# Side-chain changes in a minibinder against a HicB family protein

The starting design was a 71-residue minibinder, modelled with its short strand paired along a strand of the target, a HicB family protein from Bacillota.

Target sequence: MISSLMEYNGYHAKVEFDQEDQIFIGLVLGINDSLNFHGESVKELTQSMHDCIDNYFDYCKKIGKEPERDFHKA

Starting design: MKRRSSRRISRKFFKRFLRRFLERVKGRLPPGFEVTDDIVERLANMLFKQNGGFFIIPLDEIIKVIRKILR

Co-folded model of the target and the binder:
């Protein structure tokens, strides 16, 4: 199966192109929280993913929440 | 100097994304909840921000906001 999957710090994200707004959209998979990132190029999208996940960790730290990871009960 | 805002998104785009997110987690939302234009508009007013290329919407937070709207 061909998909545009990005990986960063153990997170996997699906990438889509939104034709209406002409922008790449990334969505982190396998967690309940919605982590979304976007960019006009692959380079911008990669930076946005990095920023998104870094800010998610900062947010969780500030409120005392464990960051969600790809859910599986192994 | 960072004068470019190329990583901005429209409010229209954010509302479309919000609808898709709510549909995906619909089974975890309060019973009888419907995704209406009014609710999407209210959620966008509370949640829409330019964040430099990303948005973080925790599931627990959106449930809390929905409960406030439904009270």
């Amino acid at each position: 199966m061909i998909s545009s999957l990005m990986e960063y710090n153990g997170y996997h994200a699906k990438v889509e192109f939104d034709q209406e707004d002409q922008i790449f959209i990334g969505l982190v998979l396998g967690i309940n929280d919605s982590l979304n990132f976007h960019g006009e190029s692959v380079k911008e999208l990669t930076q946005s993913m990095h920023d998104c996940i870094d800010n998610y960790f900062d947010y969780c730290k500030k409120i005392g929440k464990e960051p969600e990871r790809d859910f599986h009960k192994a | 100097m960072k004068r470019r805002s190329s990583r901005r998104i429209s409010r229209k785009f954010f509302k479309r994304f919000l609808r898709r997110f709510l549909e995906r987690v619909k089974g975890r939302l309060p019973p009888g909840f419907e995704v209406t234009d009014d609710i999407v508009e209210r959620l966008a007013n509370m949640l829409f921000k330019q964040n430099g290329g990303f948005f973080i919407i925790p599931l627990d937070e959106i449930i809390k906001v929905i409960r406030k709207i439904l009270r």

Every structure and every effect on binding described here came from computation rather than experiment.

Binder Gly53, Phe55 and Ile57 made backbone hydrogen bonds to target His38, Asn36 and Ser34. Between them, binder Phe54 and Ile56 packed against the target helix around Cys52 and Asn55. The binder's first helix presented Lys12 and Arg16 to an acidic patch around target Asp18 and Glu20, while its N-terminal loop reached target Glu44 and Asp51.

Each variant was made from the best binder so far, called the parent sequence.

## Arginine 8 to tyrosine, isoleucine 9 to glutamine, arginine 28 to threonine, leucine 59 to lysine

With these changes, predicted binding weakened sharply. Binder Ile9 and Leu59 had rested on target His38 and Asn32, respectively, while both arginines only grazed the surface. Making those hydrophobic side chains polar may have cost packing, but the variant could not be placed reliably.

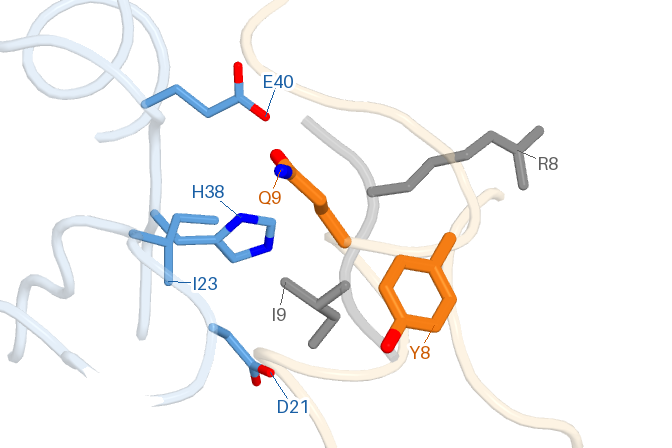
Arginine 8 to tyrosine and isoleucine 9 to glutamine, overlaid on the parent's pose near target Ile23 and His38, with old side chains gray, new ones orange and target residues blue. In every panel, a dashed line is a polar contact in that particular model; the text goes by what most predictions agree on, which may be fewer bonds.

## Serine 6 to leucine, lysine 12 to isoleucine, glutamate 61 to methionine

The modelled interaction with the target was essentially unaffected. Binder Ser6's hydrogen bond to target Glu44 disappeared, as did Lys12's salt bridge to target Glu20 and Glu61's light touch on target Tyr59. These contacts therefore seemed dispensable, as polar pairings often are when water competes for them. The parent sequence was kept.

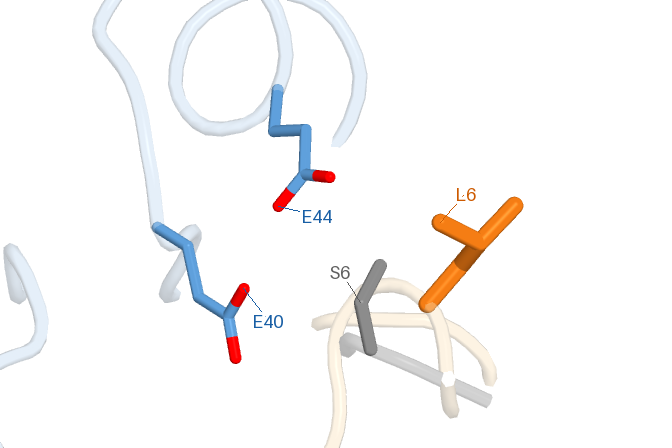
Serine 6 to leucine, near target Glu40 and Glu44.

## Glycine 53 to arginine, phenylalanine 54 to proline, isoleucine 56 to glutamine, proline 58 to phenylalanine

By prediction, this variant may well have bound far less tightly than the parent sequence. Binder position 53 lost its backbone bond to target His38, and Pro54 gave up the phenylalanine's packing against target Phe37, Asp51, Cys52 and Asn55. Proline also fits poorly in a paired strand. Binder Gln56 hydrogen-bonded to the target helix and Phe58 reached additional target residues, but these gains apparently could not compensate.

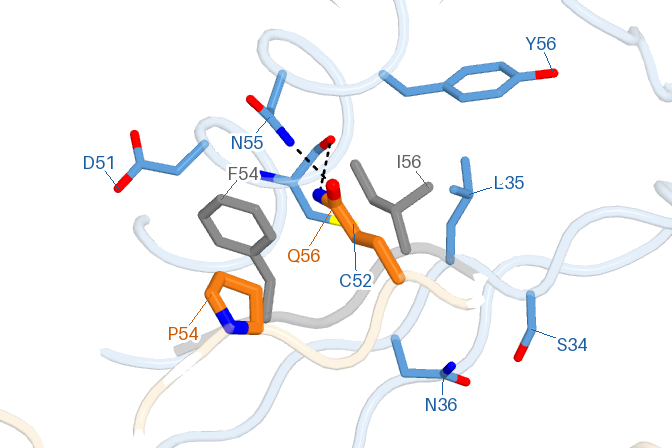
Isoleucine 56 to glutamine and phenylalanine 54 to proline, beside target Leu35, Cys52 and Asn55.

## Phenylalanine 21 to tryptophan, isoleucine 57 to arginine, glutamate 61 to lysine

Relative to the parent sequence, computed affinity was greatly lowered. Binder Phe21 and Ile57 had both met target Ser34, so larger side chains might have crowded that end of the strand pair. No dependable model of the complex emerged to check this.

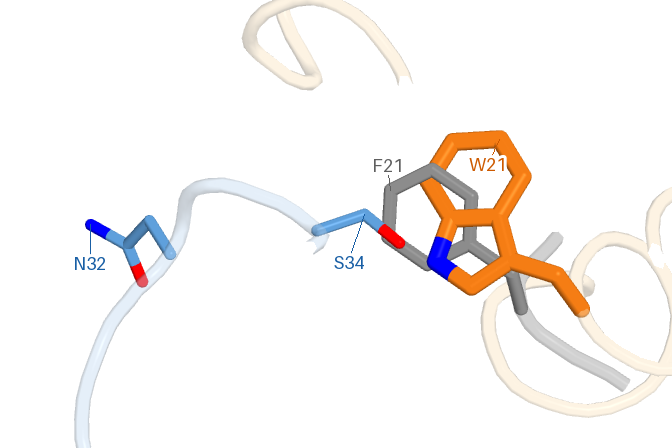
Phenylalanine 21 to tryptophan, near target Asn32 and Ser34.

## Serine 6 to arginine, isoleucine 9 to methionine, arginine 28 to glutamate, phenylalanine 54 to histidine

With this set, predicted binding fell steeply, and the binder's placement became uncertain. Histidine is smaller and more polar than binder Phe54 and plausibly suited the site by target Phe37 and Cys52 less well, though the other changes may have contributed.

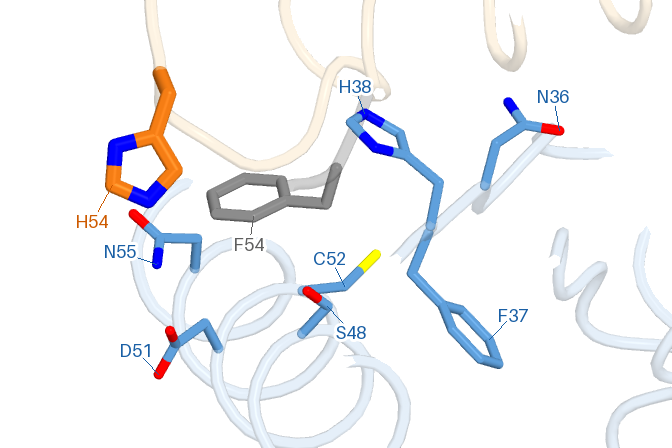
Phenylalanine 54 to histidine, overlaid on the parent's pose beside target Phe37, Cys52 and Asn55.

## Serine 10 to arginine, phenylalanine 13 to lysine, isoleucine 56 to tryptophan

The computed interaction between the target and this variant suffered. Binder Trp56 kept the isoleucine's partners and added target Tyr59, while Arg10 found no lasting contact. Binder Lys13 traded packing on target Asp18 and Ile25 for a salt bridge to Asp21. Elsewhere, binder Ser6, Arg7 and Phe55 lost contacts, suggesting that local gains came at the expense of overall fit.

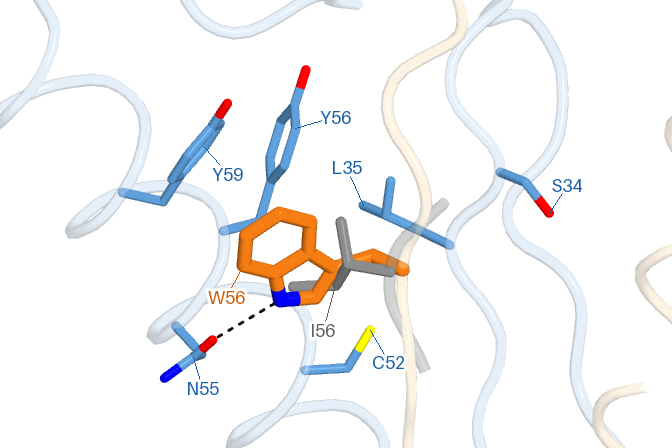
Isoleucine 56 to tryptophan, among target Leu35, Cys52, Asn55, Tyr56 and Tyr59.

## Arginine 16 to lysine, glycine 52 to glutamine, isoleucine 57 to alanine, leucine 59 to isoleucine

This variant was expected to bind much less tightly than the parent sequence. Binder Lys16 kept the arginine's salt bridges and added target Asp21, and Ala57 retained its backbone bond. However, binder Ile59 no longer packed against target Asn32, and binder Gly53, next to the new glutamine, lost its bond to target His38. Loosening at both ends of the strand may have outweighed the extra charge pairing.

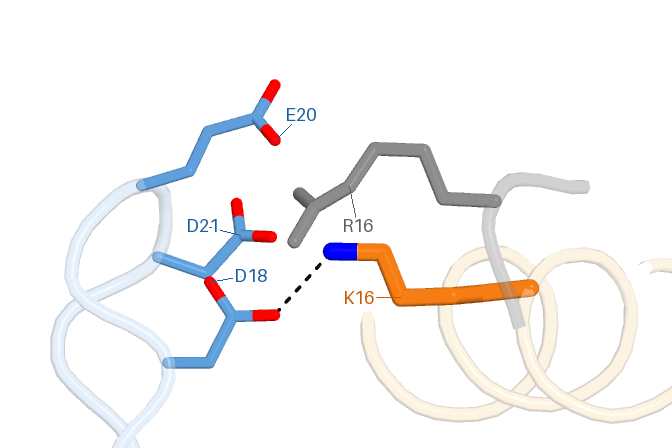
Arginine 16 to lysine, facing target Asp18, Glu20 and Asp21.

## Arginine 4 to glutamate, arginine 7 to proline, phenylalanine 54 to valine, isoleucine 56 to valine

Against the parent sequence, predicted affinity dropped a long way, and no trustworthy pose was found. Valines at binder positions 54 and 56 were perhaps too short to fill the space against the target helix. Losing the arginines also reduced the positive charge brought to an acidic target.

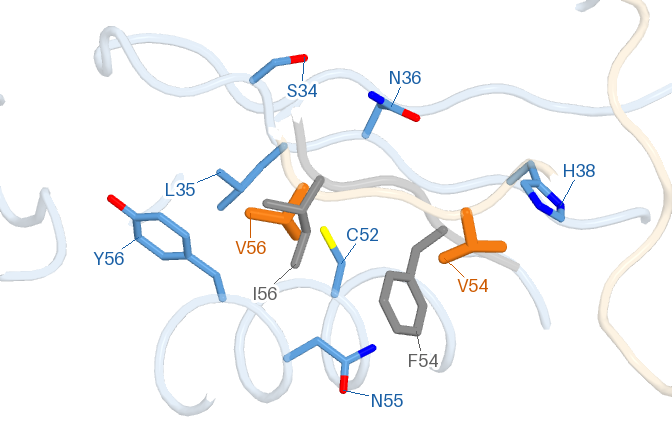
Phenylalanine 54 to valine and isoleucine 56 to valine, near target Leu35, Cys52 and Asn55.

## Serine 6 to lysine, arginine 7 to leucine, arginine 8 to leucine, lysine 12 to histidine

With these changes, modelled binding held steady, and the parent sequence stayed in place. Binder Leu7 exchanged the arginine's contacts with target Glu44 and Asp51 for a backbone hydrogen bond to target His38. Binder Lys6 lay against target Glu40, His12 hydrogen-bonded to target Glu20, and Leu8 remained marginal. The loop appeared able to settle in alternative ways.

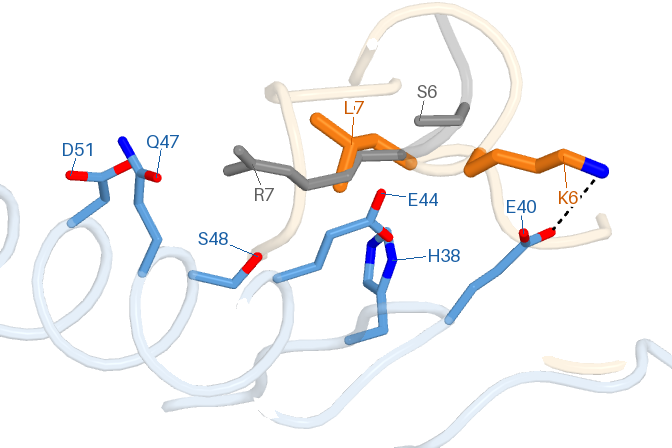
Arginine 7 to leucine and serine 6 to lysine, near target His38, Glu40, Glu44 and Asp51.

## Phenylalanine 13 to leucine, aspartate 38 to glutamate, phenylalanine 55 to alanine, isoleucine 57 to phenylalanine

The predicted interaction benefited, and this variant became the parent sequence. Binder Ala55 and Phe57 preserved the strand pairing, with the alanine engaging target Asn36 more closely and the new ring lying on target Ser34. Binder Leu13 packed against target Ile23 and His38, the latter formerly covered by binder Phe55, and binder Lys12 and Arg16 gained salt bridges to target Asp21. Binder Glu38 made no steady contact. Redistributing aromatic bulk may have improved the fit, but no single change could be credited.

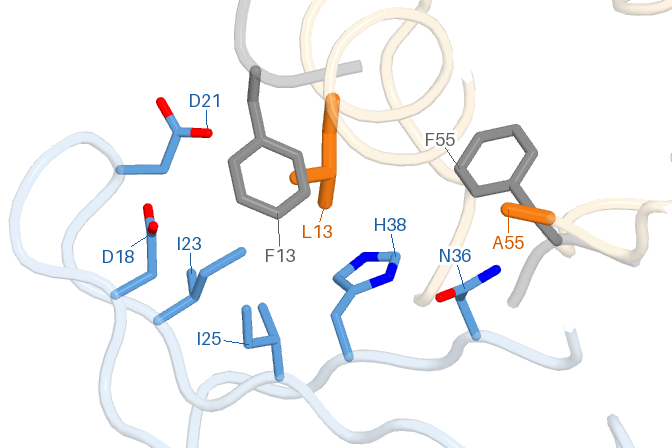
Phenylalanine 55 to alanine and phenylalanine 13 to leucine, near target Ile23, Ile25, Asn36 and His38.

## Isoleucine 9 to glutamine, lysine 12 to tryptophan, arginine 16 to tyrosine, phenylalanine 57 to methionine

The computation suggested far looser binding than for the new parent sequence, without a reliable pose. Binder Lys12 had been replaceable earlier, but removing Arg16 too took away the salt-bridge partners of target Asp18, Glu20 and Asp21. That was one plausible cause, alongside the loss of binder Ile9 and Phe57.

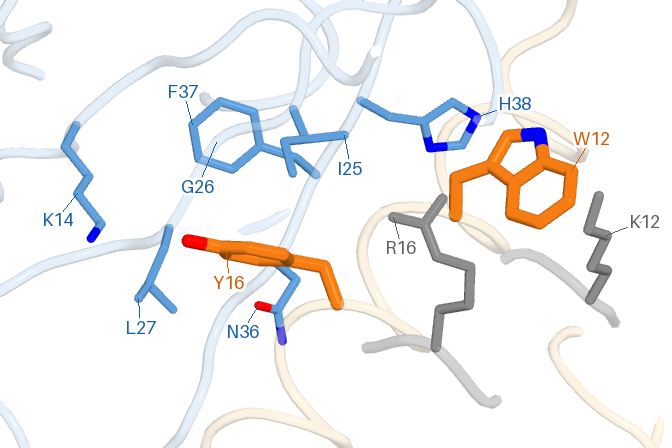
Lysine 12 to tryptophan and arginine 16 to tyrosine, overlaid on the parent's pose with target Ile25, Asn36 and His38.

## Isoleucine 9 to methionine, lysine 12 to arginine, phenylalanine 54 to tyrosine

Relative to the parent sequence, expected affinity was much lower, although every change was conservative. A hydroxyl on the binder's ring at position 54 might not have fitted against target Asp51, Cys52 and Asn55, or binder Met9 might have sat poorly on target His38. The modelled complex was too uncertain to tell.

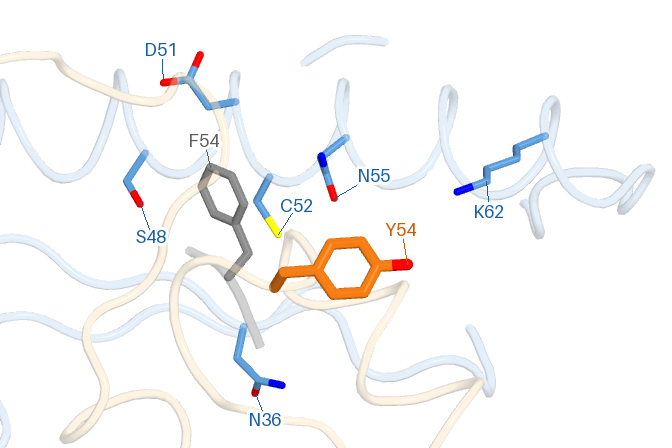
Phenylalanine 54 to tyrosine, overlaid on the parent's pose beside target Asp51, Cys52 and Asn55.

## Phenylalanine 17 to asparagine, arginine 28 to tyrosine, glycine 52 to alanine

With these changes, predicted binding improved, and all were carried into the parent sequence. Binder Tyr28 kept a hydrogen bond to target Asn32 and added packing, a combination that a hydroxyl-bearing ring can offer an amide. Binder Asn17 stayed on target Asn36 but left Ile25, and binder Ala52 had no stable partner. Binder Ser10 gained a hydrogen bond to target Asp21, while binder Leu13 shifted onto target Asp18 and Asp21. Either the new packing or this resettling could have helped.

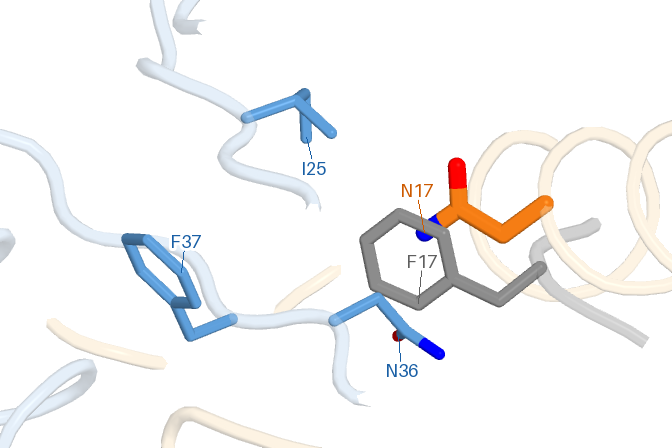
Phenylalanine 17 to asparagine, near target Ile25, Asn36 and Phe37.

## Serine 6 to arginine, serine 10 to arginine, isoleucine 39 to leucine

The modelled interaction suffered badly. The binder's serines gave up hydrogen bonds to target Glu44 and Asp21; instead, binder Arg6 paired with target Glu40 and Arg10 lay on target His38. Binder Arg7 lost its hold on target His38, Glu44 and Asp51, suggesting that the long side chains displaced the loop. Binder Leu39 stayed out of contact.

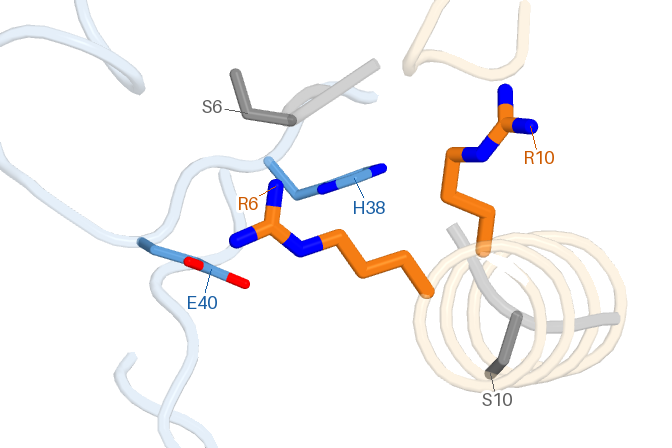
Serine 6 to arginine and serine 10 to arginine, near target His38 and Glu40, with the parent overlaid on the new pose.

## Serine 10 to arginine, asparagine 45 to aspartate, methionine 46 to arginine

This variant was predicted to bind far less tightly than the parent sequence. Binder Arg10 again settled on target His38, and binder Arg7 lost the same contacts. Binder positions 45 and 46 did not engage the target, which pointed toward Arg10, although effects on the binder's own fold remained possible.

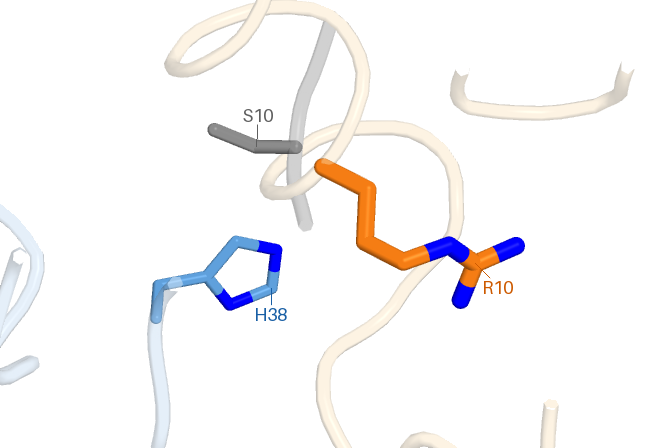
Serine 10 to arginine, beside target His38, with the parent overlaid on the new pose.

## Serine 6 to arginine, leucine 13 to isoleucine, isoleucine 56 to threonine, leucine 59 to arginine

Compared with the parent sequence, computed affinity was sharply reduced. Binder Ile56 had packed against target Asn55 and Tyr56, and binder Leu59 against target Asn32. Polar replacements may have weakened that packing, but without a credible pose the cause stayed unresolved.

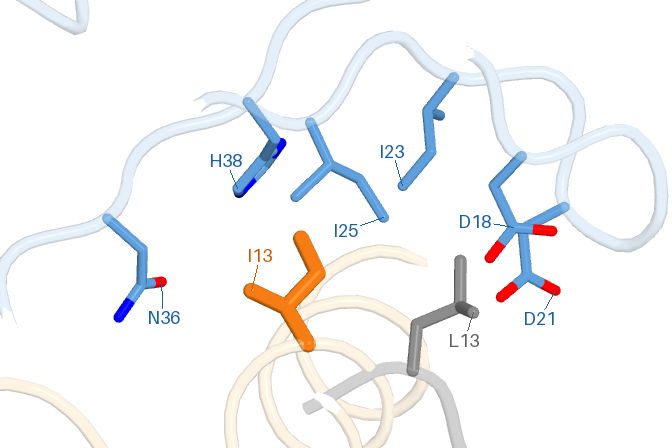
Leucine 13 to isoleucine, near target Asp18, Asp21, Ile23 and Ile25.

## Serine 10 to arginine, methionine 46 to arginine, phenylalanine 54 to tyrosine

With this combination, predicted binding weakened greatly, and the binder could not be positioned with confidence. Each change had already appeared in a much poorer variant. Losing binder Ser10's bond to target Asp21 and adding a hydroxyl near target Phe37 and Cys52 were both possible causes.

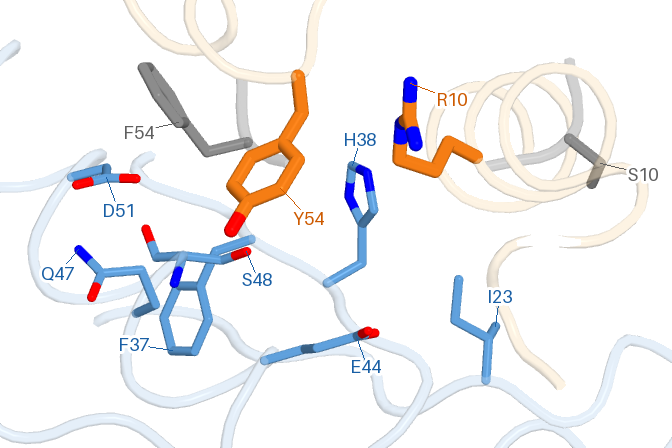
Phenylalanine 54 to tyrosine and serine 10 to arginine, overlaid on the parent's pose near target Phe37, His38 and Asp51.

## The resulting design

The best design combined phenylalanine 13 to leucine, phenylalanine 17 to asparagine, arginine 28 to tyrosine, aspartate 38 to glutamate, glycine 52 to alanine, phenylalanine 55 to alanine and isoleucine 57 to phenylalanine. Its predicted binding was far better than the starting design's, and its interface was modelled with confidence.

Final sequence: MKRRSSRRISRKLFKRNLRRFLERVKGYLPPGFEVTDEIVERLANMLFKQNAGFAIFPLDEIIKVIRKILR

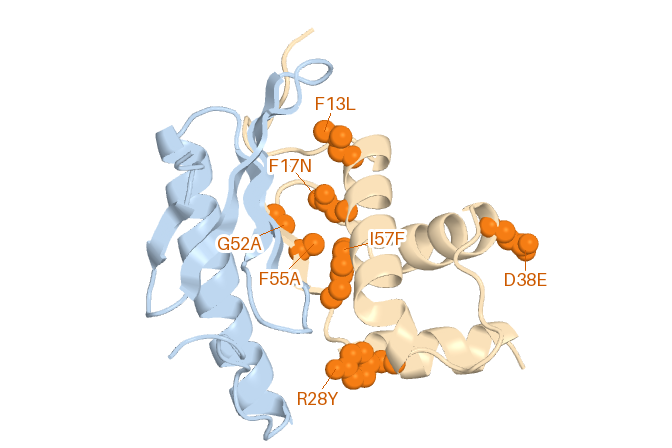
The final complex, with the target pale blue, the binder pale orange and side chains that differ from the start as orange spheres.

## What the predictions favored

The predictions favored a binder strand paired through positions 53, 55 and 57 with target His38, Asn36 and Ser34. Hydrophobic binder Phe54 and Ile56 faced the target helix, and Leu59 rested on target Asn32. Small Ala55 and aromatic Phe57 were favored together with Leu13, as was Tyr28 with Asn17 and Ala52, though these binder residues were only tested in groups.

Basic side chains on the binder's first helix complemented the acidic surface: in the final model, binder Arg16 paired with target Glu16 and Asp18, and binder Arg20 with target Glu16. Binder positions 6, 7, 8 and 12 tolerated some substitution.

The predictions disfavored every variant that replaced binder Ile9, Arg16, Phe54, Ile56 or Leu59, or put arginine in place of the small, hydrogen-bonding Ser10. Extra salt bridges did not rescue designs that lost backbone bonding to target His38.